An arginine jutted from a helix of the target, a response regulator transcription factor from Ferruginibacter, with an aspartate on one side and a run of nonpolar side chains on the other. The binder facing this surface was a nanobody (VHH). All structures were generated computationally, and every effect on binding was predicted from them rather than measured.

Target sequence: MTTILIVDDEPDLLRMVSIALSLENFETLTAATKNQAVAILHHAIPDLIILDVNLSGHDGRDFCKELKSNTAFKHIPVLLYSADQQKLADFELCNADAVLAKPFDIWQLTATVKRLAIKVRLT

Starting nanobody: QVQLQESGGGLVQAGGSLRLSCAASGSSLSNKPMGWYRQAPGKQREFVAISNSMNSIYAGSVKGRFTISRDNAKNTVYLQMNSLEPEDTAVYYCNVHLGYTQYWGQGTQVTVSA

A model of the two together, with the target as the first chain:
Amino acid sequence: MTTILIVDDEPDLLRMVSIALSLENFETLTAATKNQAVAILHHAIPDLIILDVNLSGHDGRDFCKELKSNTAFKHIPVLLYSADQQKLADFELCNADAVLAKPFDIWQLTATVKRLAIKVRLT
Amino acid sequence: QVQLQESGGGLVQAGGSLRLSCAASGSSLSNKPMGWYRQAPGKQREFVAISNSMNSIYAGSVKGRFTISRDNAKNTVYLQMNSLEPEDTAVYYCNVHLGYTQYWGQGTQVTVSA
């Protein structure tokens, strides 16, 4: 079972994304904060991380940089999303694997997750 | 306090159609995820469909036959159920999440005869 960690402090969006991914046979883990995400990473290594740039007083791009600098996590694909398109333009600075602008079509999100998760399974 | 009122259930022959309604009161639910779940006798409650203002998601067993829609001015969500099958027989429940609190309707019975 492919496991997706979703890090986002918007409970409505988390519910929609979790349902959509579960219907595509992904297992989901959710965190509303960076600290919750770190706590989960101590116990489970997901196959992909979905990460909101605006994360309750933290910048998801900084968290992405931290993940990509850590030997235990640097191989995990990171999908960033944000309503702020200027912040998404800088995604290469944090080595994110893909970006989506909010609002997004749920099909866009699931297609991107499948593409990134298939690449991980083949390597 | 949010209250949800389902209506539109009933008895229908296989191949027929029904339209369920769920009217919300007590708070505006514009853009909030609202959806439908169902529970057949002896089975656990299962997901049917959910919608917000932008996206609709369906369980595989109903995709292509059921359509969720909403009227934000009336604070109401609908479930159009076409090509009904006996396996669709269940109590249908409306649901909304506001933050971490769930609200459920009382349910409306749908019975599909062979």
């Amino acid at each position: 079972m492919t496991t997706i960690l979703i890090v986002d402090d918007e409970p409505d969006l988390l519910r929609m994304v979790s349902i959509a991914l579960s219907l595509e046979n992904f297992e989901t883990l959710t965190a509303a904060t960076k600290n919750q995400a770190v706590a989960i990473l101590h116990h489970a290594i997901p196959d992909l991380i979905i990460l909101d740039v605006n994360l309750s007083g933290h910048d998801g791009r900084d968290f992405c940089k931290e993940l990509k600098s850590n030997t235990a996590f640097k191989h995990i694909p990171v999908l960033l999303y944000s309503a702020d398109q200027q912040k998404l333009a800088d995604f290469e600075l944090c080595n994110a694997d893909a970006v989506l602008a909010k609002p997004f079509d749920i099909w866009q999100l699931t297609a991107t997750v499948k593409r990134l998760a298939i690449k991980v399974r083949l390597t | 306090q949010v209250q949800l009122q389902e209506s539109g259930g009933g008895l229908v022959q296989a191949g027929g159609s029904l339209r369920l309604s769920c009217a919300a009161s007590g708070s505006s639910l514009s853009n909030k995820p609202m959806g439908w779940y169902r529970q057949a006798p002896g089975k656990q409650r299962e997901f049917v469909a959910i919608s917000n203002s932008m996206n609709s998601i369906y369980a595989g067993s109903v995709k292509g036959r059921f359509t969720i829609s909403r009227d934000n001015a009336k604070n109401t969500v609908y479930l159009q159920m076409n090509s009904l099958e006996p396996e669709d027989t269940a109590v249908y429940y409306c649901n909304v999440h506001l933050g971490y609190t769930q609200y459920w309707g009382q349910g409306t019975q749908v019975t599909v005869s062979a």

Numbering is sequential along each chain, without an antibody scheme. At the start, binder Y37 and H97 hydrogen-bonded to that arginine, R15, while binder F47, I50 and I57 shared the target's nonpolar strip of M16, I19, A20 and L23. Each round altered the parent sequence, meaning the best design up to that point.

## Round 1: Position 32

The first swap was K to F at position 32 in CDR1, where the lysine formed a salt bridge with target D12. Predicted binding was reduced, and the lysine stayed. The variant could not be placed reliably on the target. Losing the charge pair was a plausible cause, since phenylalanine cannot replace it.

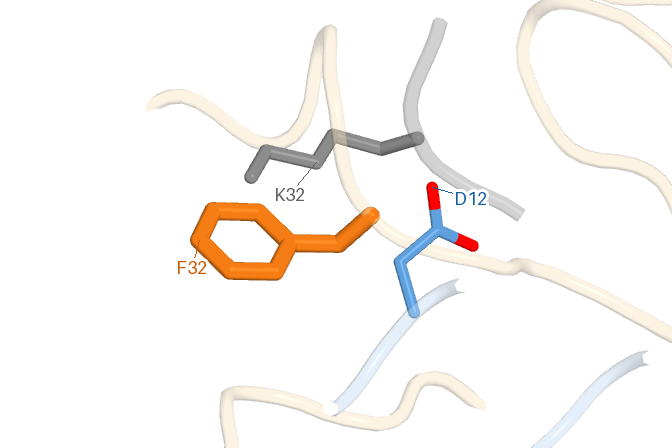
K to F at position 32 beside target D12, with the old side chain gray, the new one orange and the target blue. Dashes in these pictures mark polar contacts in a single prediction; the text counts only contacts that most of the models share.

## Round 2: Position 96

In CDR3, V to G at position 96 removed a side chain that had no consistent contact with the target. Predicted binding improved, and this became the parent sequence. Glycine made no consistent contact either, so the contacts did not explain the gain. Its freer backbone may have helped the loop settle.

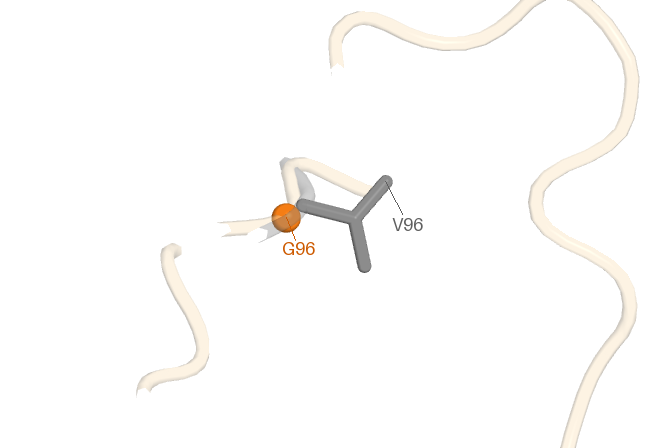
V to G at position 96, with no target residue near enough to draw.

## Round 3: Positions 96 and 100

This round paired G to V at position 96 with Y to L at position 100, also in CDR3. The glycine had no regular partner, while the tyrosine rested against target P11. Predicted binding was greatly reduced, and neither swap was kept. No dependable binding geometry emerged. Because the starting design had docked with V96, the loss of the tyrosine probably contributed.

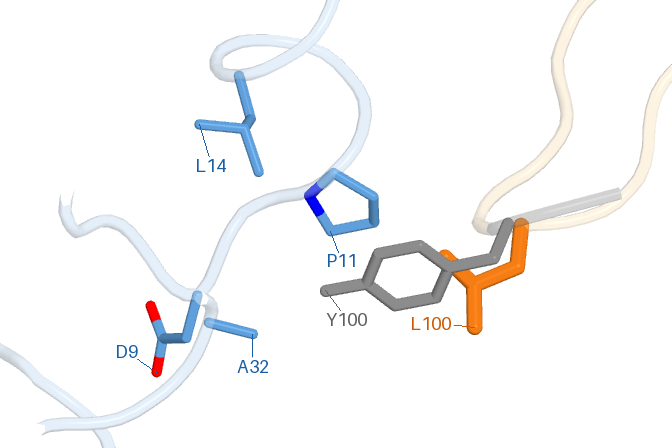
Y to L at position 100, with target D9, P11, L14 and A32.

## Round 4: Position 32

The swap of K to Q at position 32 put a neutral amide in place of the charge paired with target D12. A large reduction in predicted binding followed, and the parent sequence stood. The variant's placement was uncertain. With both an aromatic and a polar replacement faring poorly, the positive charge seemed to matter in these early designs.

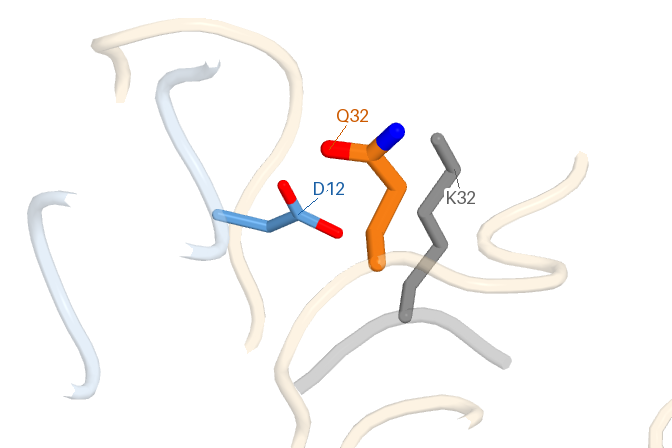
K to Q at position 32, with target D12.

## Round 5: Position 57

In CDR2, I to V at position 57 shortened a side chain that, in this parent sequence, touched target M16, I19, A20 and I106. Predicted binding was reduced, so isoleucine remained. Valine met only target A20 and L23. Being one carbon smaller, it probably covered the nonpolar patch less completely.

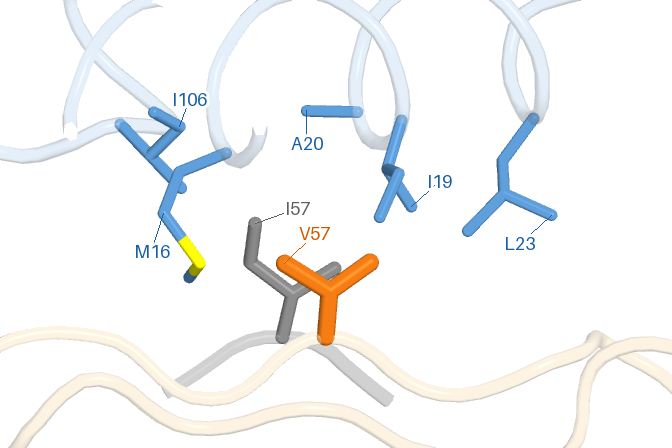
I to V at position 57, with target M16, I19, A20, L23 and I106.

## Round 6: Positions 33 and 97

Two swaps came together: P to L at position 33 in CDR1 and H to Q at position 97 in CDR3. The proline lay against target D12, and the histidine both touched and hydrogen-bonded to target R15. The pair improved predicted binding, and both entered the parent sequence.

Binder L33 contacted target D12, R15 and M16, and its backbone hydrogen-bonded to D12. Binder Q97 hydrogen-bonded to target D12, R15 and the backbone of P11. Elsewhere, binder N95 and Q102 gained hydrogen bonds to R15, and binder N55 reached M16. In exchange, binder K32 lost its salt bridge, I50 left target M16, and I57 left target I19. The richer polar network and leucine's wider reach likely outweighed these losses, though neither swap could be credited alone.

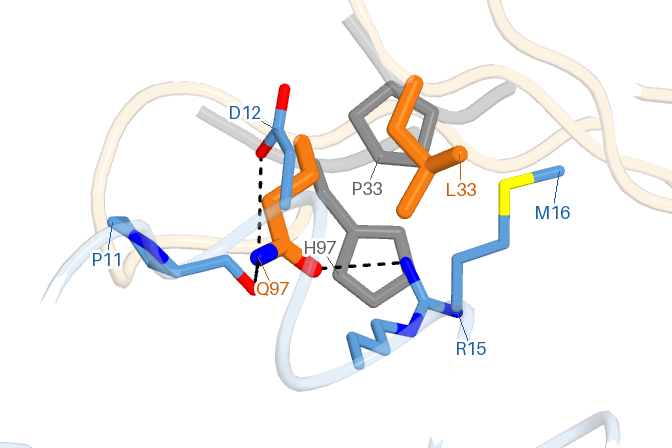
P to L at position 33 and H to Q at position 97, with target P11, D12, R15 and M16.

## Round 7: Position 102

Next was Q to D at position 102, a CDR3 residue that leaned on target R15 and hydrogen-bonded to it. Predicted binding was sharply reduced, and glutamine was retained. Aspartate did form a salt bridge with R15, while binder Q97 gained packing against R15 and binder I50 against target M16. However, binder Y37 and N95 lost their hydrogen bonds to the arginine, and binder F47 lost target L23. The new charge pair apparently disturbed an arrangement worth more than it supplied.

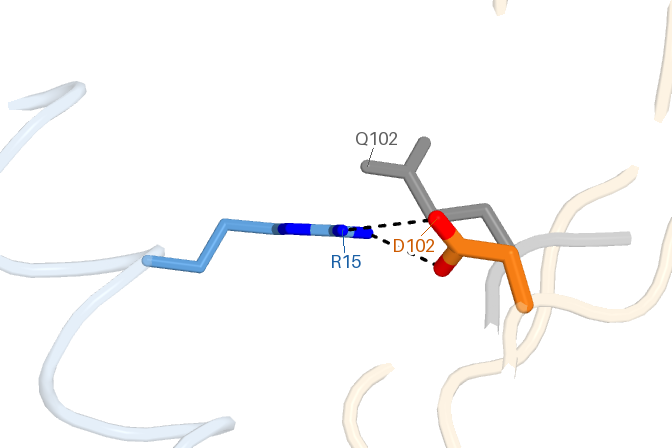
Q to D at position 102, with target R15.

## Round 8: Position 57

With I to F at position 57, a ring replaced the branched chain lying against target M16, A20 and I106. This greatly reduced predicted binding and was dropped. Phenylalanine kept those partners and added target W107, so the contacts alone did not account for the result. The rigid ring may have been too bulky for the space.

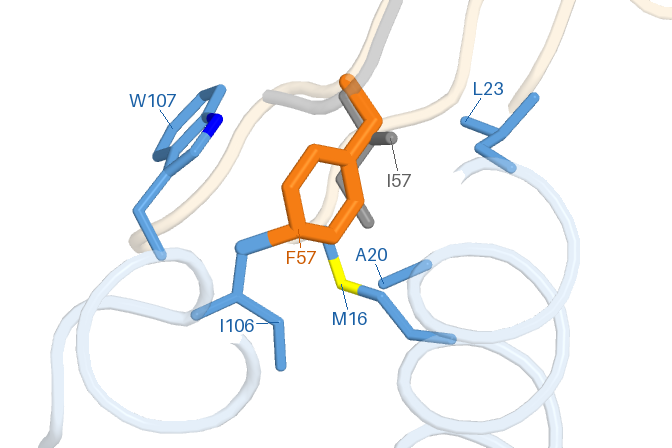
I to F at position 57, with target M16, A20, L23, I106 and W107.

## Round 9: Position 100

The swap of Y to E at position 100 exchanged the ring on target P11 for an acidic chain. Predicted binding was reduced, leaving the parent sequence as it was. Glutamate still touched P11, but binder Q97 lost its hydrogen bond to that residue's backbone. Aromatic rings stack well on proline, and this one may also have steadied CDR3.

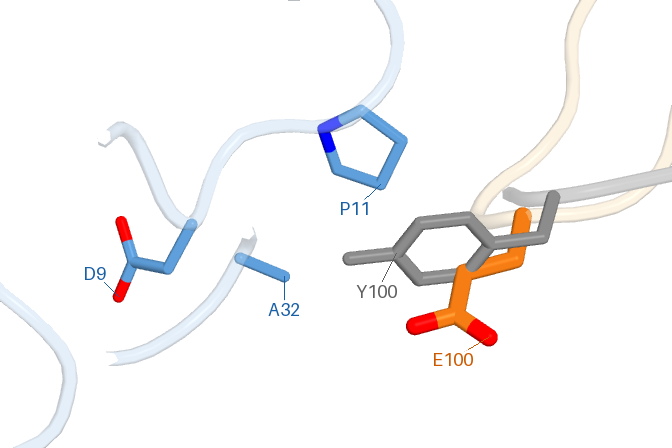
Y to E at position 100, with target D9, P11 and A32.

## Round 10: Position 33

Here the swap was L to F at position 33. Leucine touched target D12, R15 and M16 and made a backbone hydrogen bond to D12. The result was a large reduction in predicted binding, and leucine stayed. Phenylalanine still met D12 and M16 but lacked the hydrogen bond and the R15 contact, suggesting that the ring held the backbone out of position.

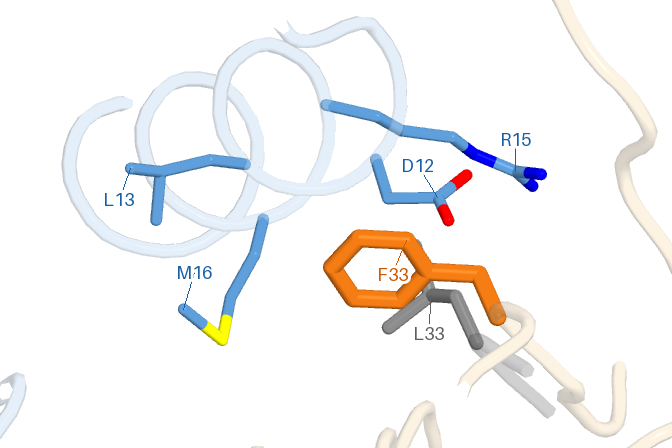
L to F at position 33, with target D12, L13, R15 and M16.

## Round 11: Positions 33 and 95

This round combined L to F at position 33 with N to L at position 95 in CDR3. The original leucine sat against target D12, R15 and M16, and the asparagine hydrogen-bonded to R15. Predicted binding was greatly reduced, and both swaps were discarded. The complex could not be modelled with confidence. A leucine side chain cannot hydrogen-bond to arginine, but F33 had been very costly alone, so the share due to position 95 remained unknown.

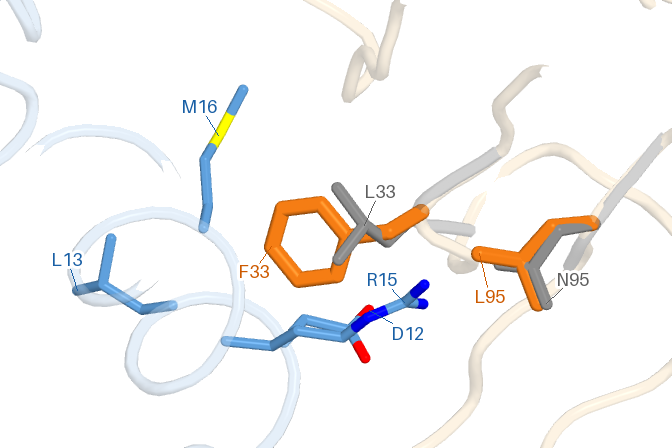
L to F at position 33 and N to L at position 95, overlaid on the earlier design's pose, with target D12, L13, R15 and M16.

## Round 12: Position 57

The swap of I to P at position 57 again changed the residue facing target M16, A20 and I106. It reduced predicted binding and was not kept. Proline touched only M16, which binder I50 also regained. Its compact ring probably could not span the patch as isoleucine had.

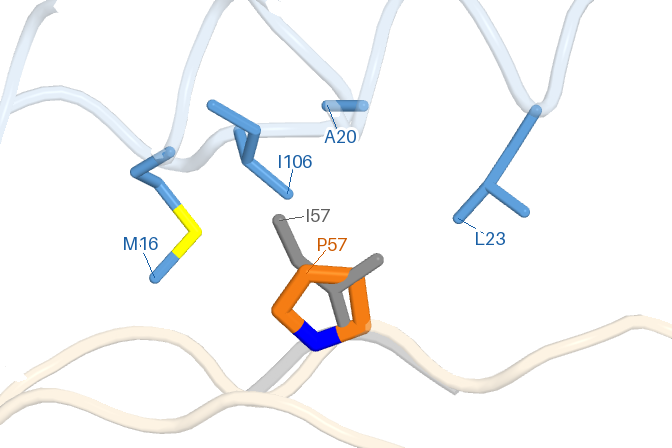
I to P at position 57, with target M16, A20, L23 and I106.

## Round 13: Position 59

In CDR2, A to L at position 59 enlarged a residue that only grazed target L23. Predicted binding was essentially unchanged, and the parent sequence kept alanine. Leucine found no lasting contact, so its extra nonpolar surface probably lay outside the interface.

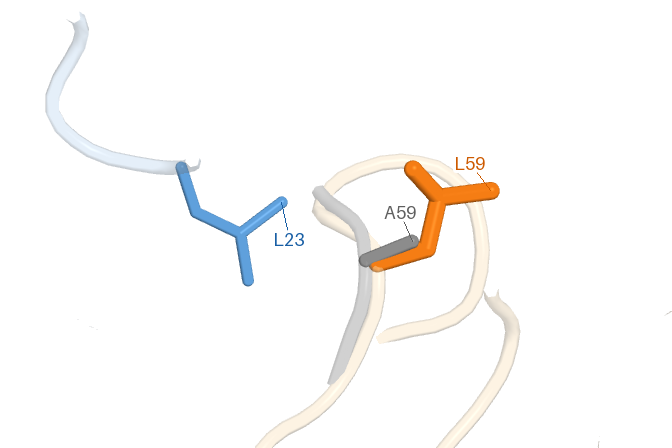
A to L at position 59, with target L23.

## Round 14: Positions 52 and 55

Two CDR2 swaps were made, N to D at position 52 and N to Y at position 55. Both asparagines touched target M16, and N55 also lay against target I106 and hydrogen-bonded to the backbones of F104 and I106. Predicted binding was much reduced, and neither swap went forward. No trustworthy structure of the complex resulted. A charge beside methionine or the loss of the backbone bonds could have been responsible, but the round did not separate them.

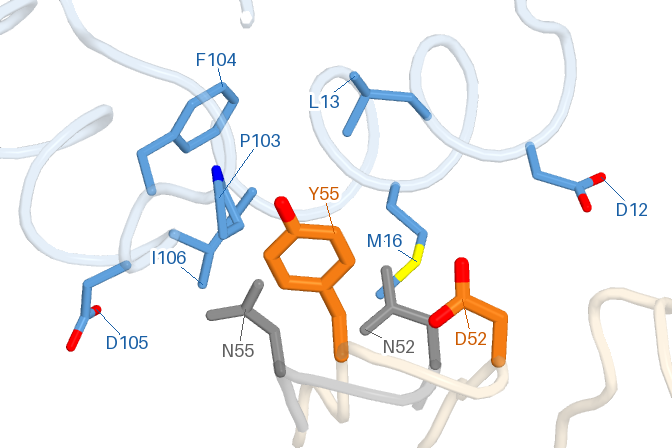
N to D at position 52 and N to Y at position 55, with target residues including M16, F104 and I106.

## Round 15: Position 97

The swap of Q to A at position 97 removed the amide that linked target D12, R15 and the P11 backbone. Predicted binding was strongly reduced, so glutamine remained. The variant had no well-defined placement. A methyl group offers no hydrogen bonds, which suggested that glutamine's bridging was central to this side of the interface.

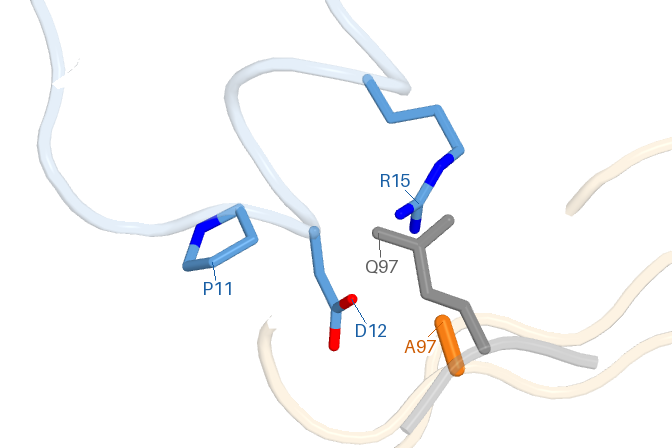
Q to A at position 97, with target P11, D12 and R15.

## Round 16: Position 100

With Y to I at position 100, a branched nonpolar chain replaced the ring resting on target P11. The reduction in predicted binding was large, and tyrosine was retained. Isoleucine still touched P11, but the hydrogen bonds from binder L33 to target D12 and from binder Q97 to the P11 backbone disappeared. Taken with the leucine and glutamate variants, this suggested that tyrosine's shape supported neighboring bonds.

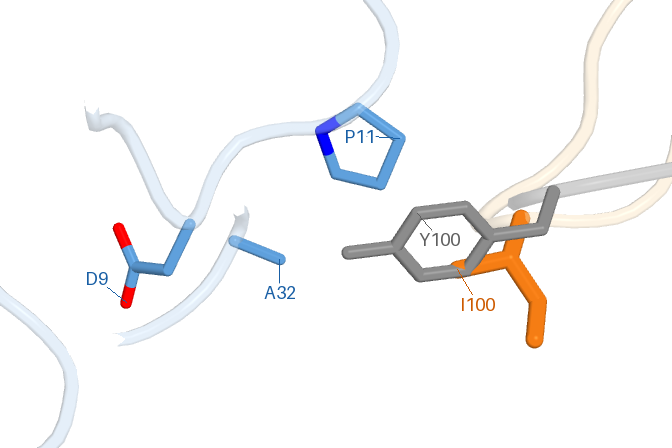
Y to I at position 100, with target D9, P11 and A32.

## Round 17: Position 52

The swap of N to Y at position 52 enlarged a residue whose only partner was target M16. Predicted binding was improved, and the variant became the parent sequence. Tyrosine spread across target D12, L13 and M16, and binder I50 regained contact with M16. The ring likely covered helix surface that asparagine had been too short to reach.

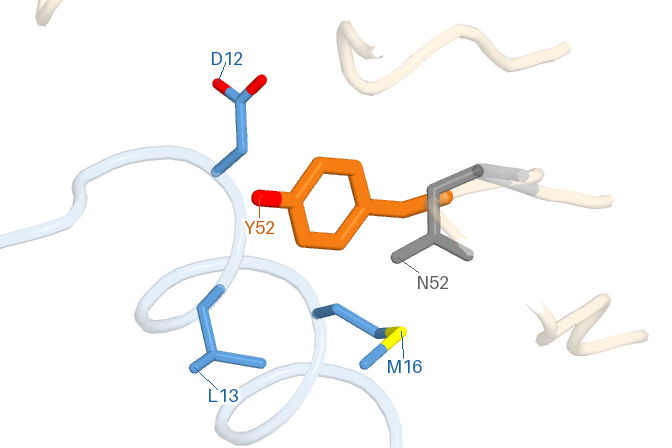
N to Y at position 52, with target D12, L13 and M16.

## The final design and the target's preferences

The best design came from round 17 and carried V to G at position 96, P to L at position 33, H to Q at position 97 and N to Y at position 52. Its predicted binding was greatly improved over the start, and its interface was modelled with confidence.

Final nanobody: QVQLQESGGGLVQAGGSLRLSCAASGSSLSNKLMGWYRQAPGKQREFVAISYSMNSIYAGSVKGRFTISRDNAKNTVYLQMNSLEPEDTAVYYCNGQLGYTQYWGQGTQVTVSA

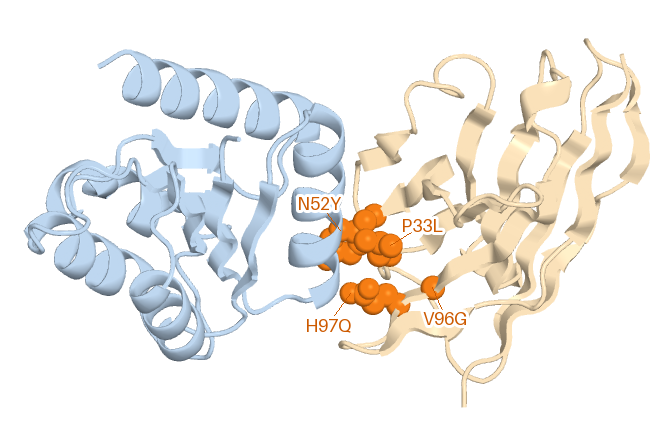
The whole final complex, with the target pale blue, the binder pale orange and side chains that differ from the start as orange spheres.

Around target D12 and R15, the predictions favored neutral hydrogen-bonding groups, supplied by binder Y37, N95 and Q97, with leucine at position 33 and glutamine at 102 packed alongside. They favored tyrosine at binder position 52, across the helix, and at 100, where it lay on target P11 and, in the final design, hydrogen-bonded to the backbone of target D9. Glycine was preferred to valine at 96 without any steady contact.

Along the target's nonpolar strip, binder F47, I50 and I57 carried the modelled packing, and isoleucine fared best of the residues tried at 57. Binder M54 lay against target P103 and F104, with the N55 amide bonded to the nearby target backbone, although neither was tested alone.

The predictions disfavored phenylalanine at binder positions 33 and 57, smaller residues at 57 and 97, aspartate at 102, and every tested replacement of Y100. Replacing K32 was also costly while its salt bridge existed. Overall, they favored side chains that fitted the available surface while preserving the hydrogen bonds around target D12 and R15.